Designing a minibinder against a Cellvibrionales SIS domain-containing protein

How can a small protein grip a surface where greasy side chains lie next to charged ones? This site on a SIS domain-containing protein from Cellvibrionales combines an exposed strand edge with flanking helices that carry both acidic and basic residues. A binder has to cover the nonpolar patches while accommodating polar groups that are already well served by water. All structures and outcomes here are computed by a model, and none is measured in the laboratory.

Target sequence: MNSYQQITRLFQQHLETLSLSVDELADAIEVIATAIVQTSFAEKKVFVVGLGFDGISAQSLIHSLEAGLERDRPALPCIGVSDLHHGSRGSAIQWACNRLRALGQPADIVVVFGQQLTTEDRDLIAKAATQRDMTALWVPNEGGTDSIMTMTTAAQAQQQMTALAIGYLVDVLAFGPISNEA

Starting binder, 72 residues: MAEVIIFYEDLKFVLYPRLIEKDGDEFLKATAEIYDKDDNLLAEFVEEFPFEDFLNLMGIVKKFYEKYKEEQ

Folding the sequences together gives this model.
Amino acid sequence: MNSYQQITRLFQQHLETLSLSVDELADAIEVIATAIVQTSFAEKKVFVVGLGFDGISAQSLIHSLEAGLERDRPALPCIGVSDLHHGSRGSAIQWACNRLRALGQPADIVVVFGQQLTTEDRDLIAKAATQRDMTALWVPNEGGTDSIMTMTTAAQAQQQMTALAIGYLVDVLAFGPISNEA
Amino acid sequence: MAEVIIFYEDLKFVLYPRLIEKDGDEFLKATAEIYDKDDNLLAEFVEEFPFEDFLNLMGIVKKFYEKYKEEQ
């Protein structure tokens, strides 16, 4: 298989993965986006957690919340908790939990891109959120695994698209439809 | 599905909420699973509640806990 065929196959796999999962993802995106908007309008904060490669999706959502994606509009109250310590992953979980405990307040929410997290690490984050009376919402992803080495390109693309879709829907729900009239 | 994980009274509550609409109002329909410290499933409930209660999910979890205790 030559390089062109490998690239074409990759795009076809991505399209197939999205087609098979879109309904389930849409339900999750709707819940998460609505929760973000309600939290923001209640003057509470939205934490967005992403460690390792999950940090790419987390930063994308944070940017969308702060600046908008397809239009300029007021920033929503959010705090990014992304991995800045690539060399020590155990300390990254401890750091993230410490940030949540230090800054979280009752009725804040935590949106977690946790594809690269073990069950133990997910429970630690959930416990930290609960200690501050926050709700942690876990973004689903096709092909979820406990390690970065098992995440396929299609799964990574789906996670990044999900982050963009959440940001898009938040914008629409908070500030009205984005006009695309011809 | 989106997953909500809350710890209360040494139990783990895992909720799988879905947005639904009833007579023009937004509701959450959620399956709630209750696990012990060893991740054994202890109980399962399905409930619907207004979406605005999402900001008070700890209050909802406390109600599930009391219902679970009454059934023991």

In the starting complex, the binder's first strand runs along the target strand from Thr135 to Trp138, with backbone hydrogen bonding between binder Glu3 and target Trp138. Other binder residues meet the helical stretches from Glu24 to Gln38 and from Thr119 to Thr130. Each mutant is made from the best design so far, the incumbent, and compared with it. Substitutions are always in the binder.

We begin with Phe7Thr, in the first strand. Phe7 lies against target Asp123, Ala126 and Lys127, and forms a backbone hydrogen bond with target Thr130. The substitution is computed to be strongly unfavorable. The model can no longer place the binder with confidence, so there are no new contacts to read. Threonine suits a strand, but it probably cannot cover Ala126 and the neighboring side-chain stems as a broad ring does. Phe7 stays.

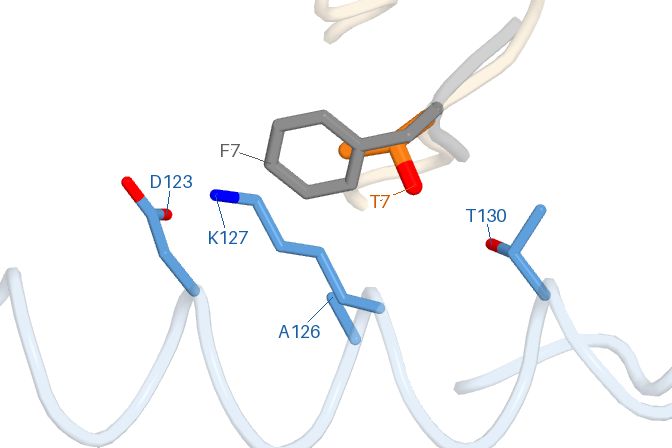
Phe7Thr laid onto the earlier pose near target Asp123, Ala126, Lys127 and Thr130, with the old side chain gray, the new one orange and target residues blue. Here and below, any dashes link polar atoms that lie close in one sampled model; the description keeps to bonds found in a majority of the models.

Leu19Phe changes a residue in the second strand that touches only target Glu30. This mutant is more likely to bind, by the model. The ring keeps Glu30 and also reaches target Val31 and Thr34, which suggests that it fills space leucine leaves open. Elsewhere, binder Phe54 loses touch with target Leu137, and binder Glu26 comes close to the like charge of Glu30. The mutant becomes the incumbent.

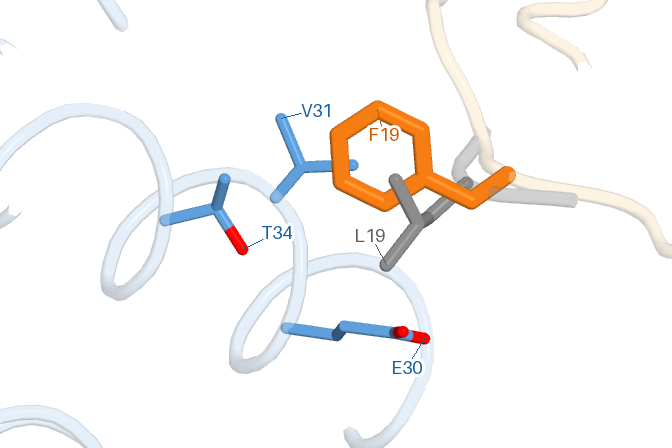
Leu19Phe beside target Glu30, Val31 and Thr34.

Back in the first strand, Val4Glu replaces a side chain that rests on target Leu137. The computed effect is very unfavorable, and no reliable complex emerges. A carboxylate pressed against leucine would give up water without gaining a partner, and glutamate also favors strands less than valine does. Val4 is kept.

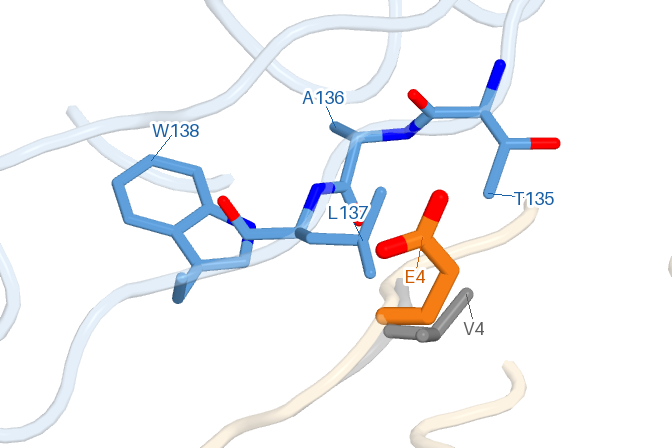
Val4Glu laid onto the earlier pose beside target Thr135, Ala136, Leu137 and Trp138.

Phe7Leu puts an aliphatic side chain in place of the ring that lies on target Asp123, Ala126 and Lys127. By the model, the mutant is far less likely to bind, and its position on the target is uncertain. Taken with the threonine result, this suggests that being nonpolar is not enough here and that the ring's reach or flat shape matters. The incumbent stands.

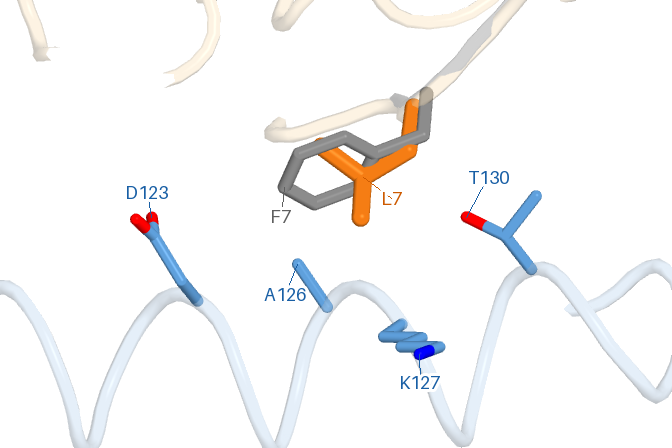
Phe7Leu near target Asp123, Ala126, Lys127 and Thr130.

In the second strand, Lys12Ala shortens a residue that both leans on target Asp123 and forms a salt bridge with it. This is computed to be highly unfavorable, leaving no trustworthy docked structure. A methyl group offers neither the charge nor the length of lysine, so either loss could be responsible. Lys12 remains.

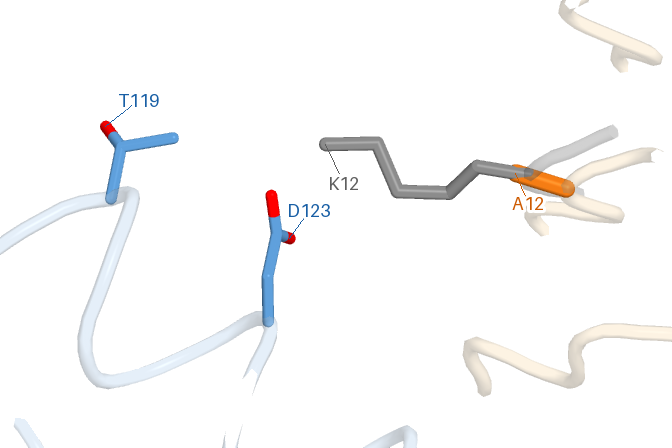
Lys12Ala near target Thr119 and Asp123.

Lys12Leu exchanges the same partner of target Asp123 for a bulkier uncharged residue. The model finds this mutant much less likely to bind and again settles on no dependable placement. Since nonpolar bulk does not stand in for lysine, the positive charge is probably what counts, especially with the binder's own Asp39 also close to Asp123. The substitution is dropped.

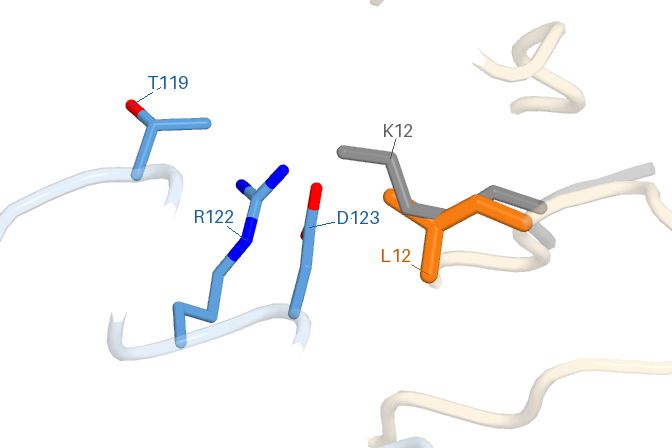
Lys12Leu near target Thr119, Arg122 and Asp123.

Phe54Tyr adds a hydroxyl to a loop residue that, in the incumbent, touches target Val31, Thr34 and Ala35. The change is computed to be unfavorable. Tyrosine still meets Thr34 and Ala35 but loses Val31. Perhaps the longer, more polar ring sits awkwardly when it stays against this helix. The incumbent is unchanged.

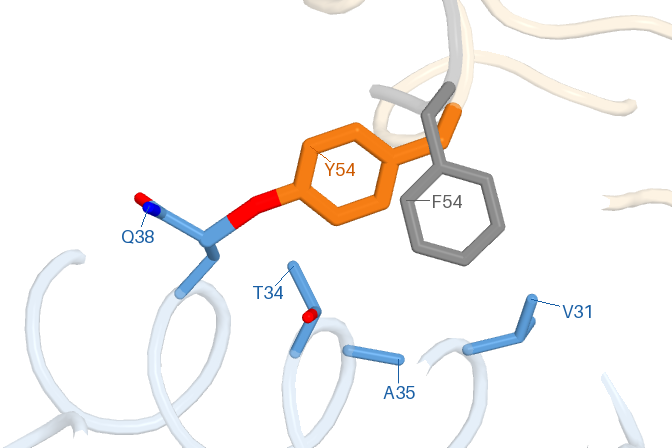
Phe54Tyr beside target Val31, Thr34, Ala35 and Gln38.

Phe19Ser puts a small polar residue where the ring covers target Glu30, Val31 and Thr34. Binding is less likely, by the model. Serine touches only Glu30. Binder Phe54 trades target Val31 for Leu137, and binder Leu55 loses target Gln38. The result fits the idea that covering Val31 and Thr34 is useful, and shows how a substitution can rearrange other contacts. Phe19 is retained.

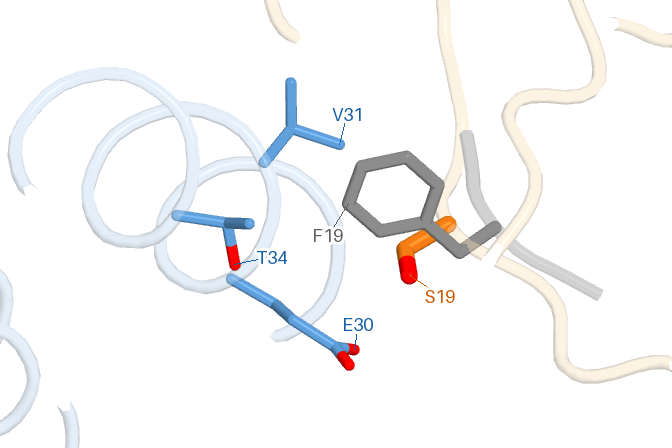
Phe19Ser beside target Glu30, Val31 and Thr34.

Val4Pro alters both backbone and side chain at the strand position facing target Leu137. It is computed to be severely unfavorable, with no convincing arrangement of the two proteins. Proline has no amide hydrogen and restricts backbone angles, so it likely distorts the strand that pairs with the target. Valine stays.

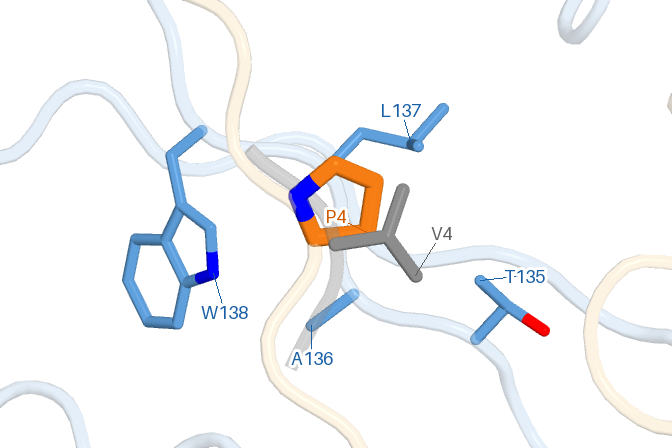
Val4Pro laid onto the earlier pose beside target Thr135, Ala136, Leu137 and Trp138.

Glu26Arg reverses a charge in the third strand, where Glu26 sits near the equally negative target Glu30. The mutant is far more likely to bind, by the model. Arg26 forms a salt bridge with Glu30, and turning a repulsion into an attraction plausibly explains the size of the gain. It comes even though binder Glu3 loses its salt bridge with target Arg122. The new incumbent carries Leu19Phe + Glu26Arg.

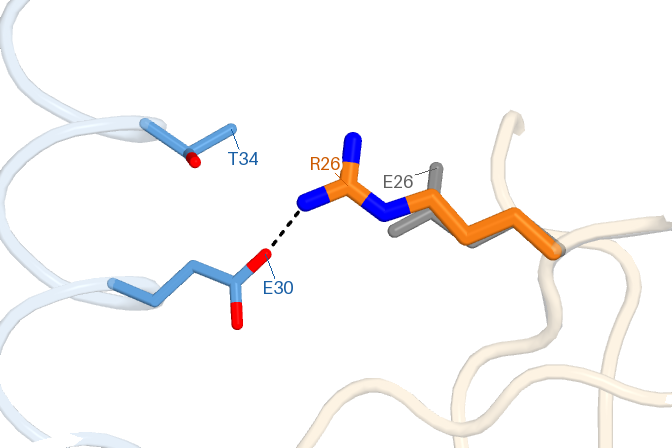
Glu26Arg near target Glu30 and Thr34.

Lys67Arg falls in the binder's helix, at a residue with no persistent contact with the target. The substitution is computed to be about neutral. Arginine makes no lasting contact either, and little change is expected from preserving a charge away from the interface. It is not carried forward.

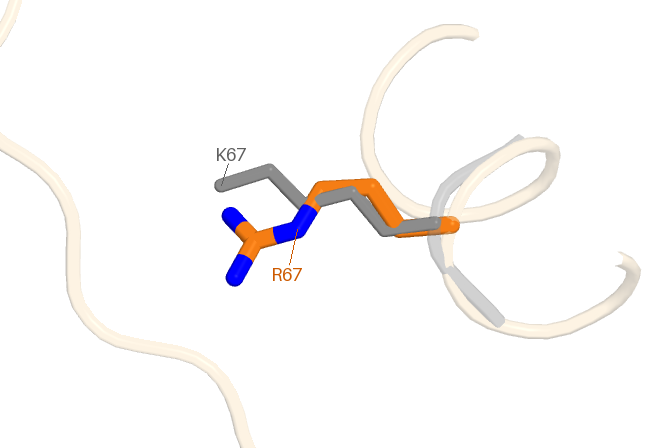
Lys67Arg, with no target residue close enough to be drawn.

Phe51Tyr adds a hydroxyl to a loop residue that rests against target Thr34. The computed result is strongly unfavorable. Tyr51 hydrogen-bonds to target Glu30, and the binder shifts on the target. Binder Met1 and Ala2 gain backbone hydrogen bonds with target Glu24, and Ala2 moves onto Leu25, abandoning Ala28, Val31 and Ile32. The new hydrogen bonds apparently do not repay the lost nonpolar packing. Phe51 is kept.

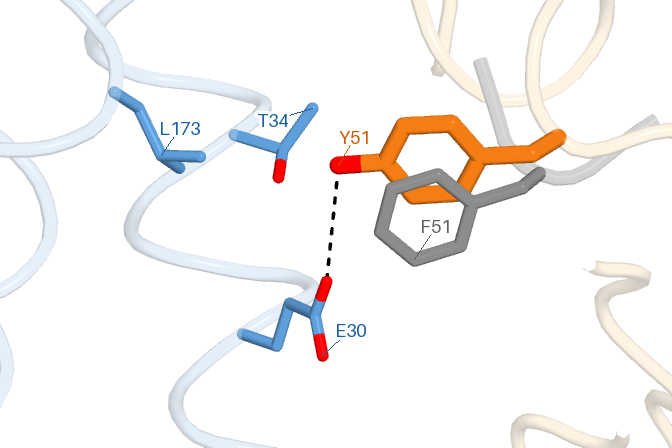
Phe51Tyr, with the old binder laid onto the new pose, near target Glu30, Thr34 and Leu173.

Val4Pro is now made in the incumbent that carries Arg26, where Val4 still lies on target Leu137. The mutant is much less likely to bind, by the model, which cannot dock it with any certainty. A salt bridge elsewhere does not seem to compensate for the probable damage to the strand. Val4 remains.

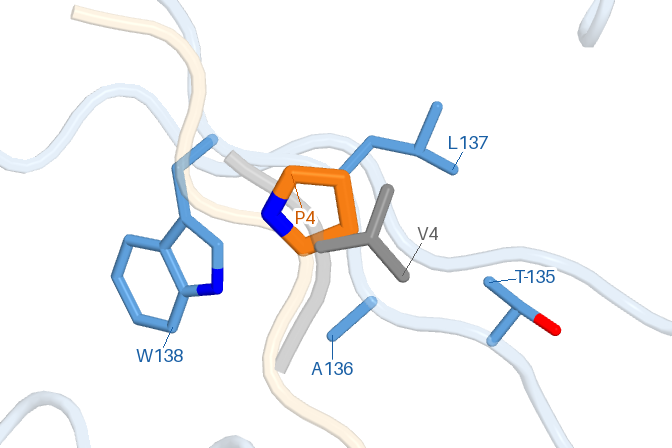
Val4Pro in the Arg26 design, laid onto the earlier pose beside target Thr135, Ala136, Leu137 and Trp138.

Phe54Lys puts a flexible, charged side chain in place of the loop ring that touches target Val31, Thr34 and Ala35. This is computed to be favorable. Lys54 only grazes target Gln38, so its own contacts do not explain the gain. Elsewhere, binder Glu3 recovers its salt bridge with target Arg122, binder Ile6 meets target Thr135, and binder Arg18 meets target Asp27. Meanwhile Glu3 stops packing against Trp138, and binder Leu55 against Gln38. Possibly lysine, which largely leaves the surface where tyrosine stays on it, lets the rest of the binder settle better. This mutant takes over as the incumbent.

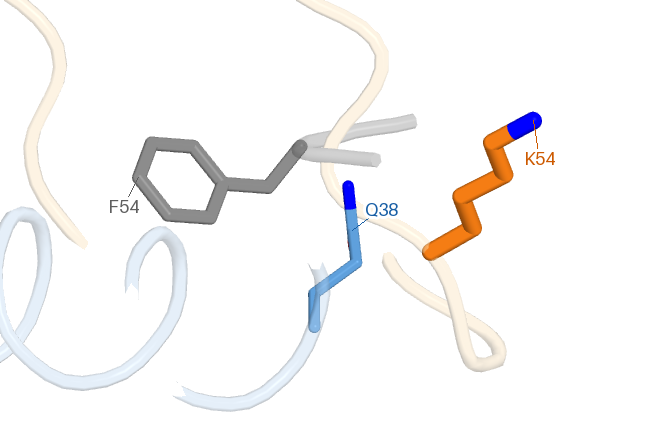
Phe54Lys, with the old binder laid onto the new pose, near target Gln38.

Ala2Val enlarges a loop residue near the binder's amino terminus that nestles against target Ala28, Val31 and Ile32. By the model, the mutant is about as likely to bind as the incumbent. Valine touches the same residues, and binder Met1 gains a backbone hydrogen bond with target Gln115. The spot seems to tolerate the extra bulk without rewarding it, so Ala2 stays.

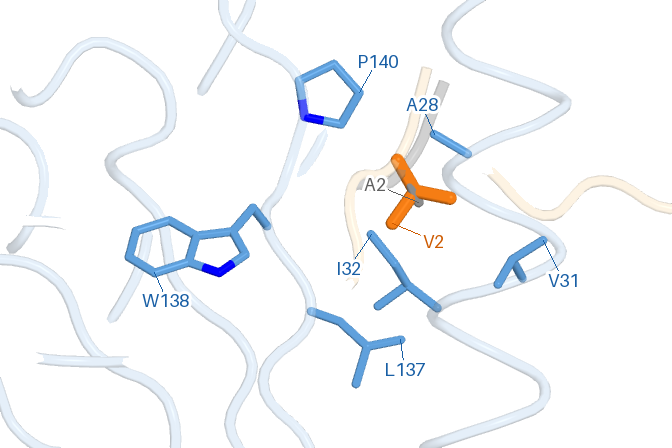
Ala2Val among target Ala28, Val31, Ile32, Leu137, Trp138 and Pro140.

Phe19Trp enlarges the ring that lies over target Glu30, Val31 and Thr34. The substitution is computed to be very unfavorable. Tryptophan touches the same residues, so the contacts leave the loss unexplained. The indole may be too large for a space that suits phenylalanine. The substitution is discarded.

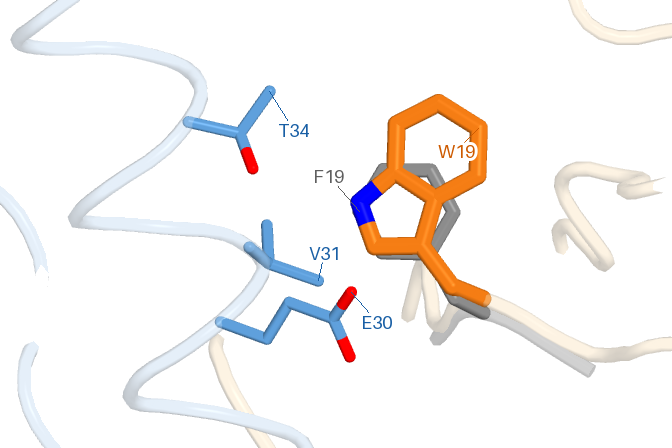
Phe19Trp beside target Glu30, Val31 and Thr34.

The best design overall carries Leu19Phe + Glu26Arg + Phe54Lys. By the model, it is far more likely to bind than the starting design, and its interface is predicted with confidence.

Final binder: MAEVIIFYEDLKFVLYPRFIEKDGDRFLKATAEIYDKDDNLLAEFVEEFPFEDKLNLMGIVKKFYEKYKEEQ

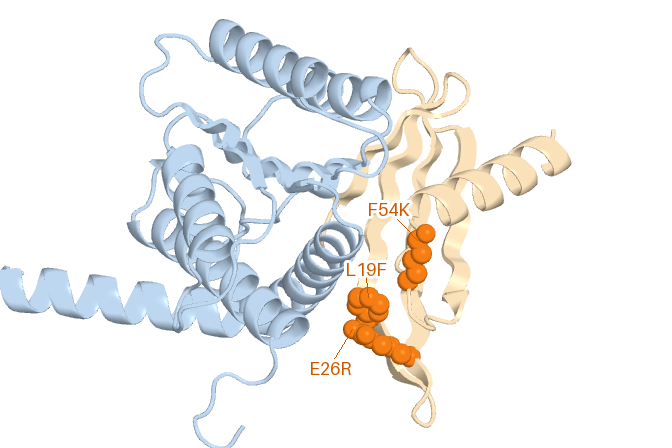
The whole final complex, with the target pale blue, the binder pale orange and the side chains that differ from the start as orange spheres.

For this target, the predictions favor an intact first strand, with binder Glu3 and Ile5 hydrogen-bonding through the backbone to target Trp138 and Ala136. Within that strand they favor valine at position 4, against target Leu137, over glutamate or proline. At position 7 they favor phenylalanine, spread across target Asp123, Ala126, Lys127 and Thr130, over threonine or leucine. Phenylalanine is also preferred at position 19, over target Glu30, Val31 and Thr34, where both smaller and larger side chains fare worse.

The predictions also favor positive partners for the target's helical acids: binder Lys12 for Asp123 and binder Arg26 for Glu30. Alanine or leucine at 12 and glutamate at 26 are best avoided, as is tyrosine at 51 or 54. Position 51 does better as phenylalanine, whereas 54 does better as a lysine that scarcely meets the target. Position 2 accepts alanine or valine, and position 67 lysine or arginine, with little change in predicted binding.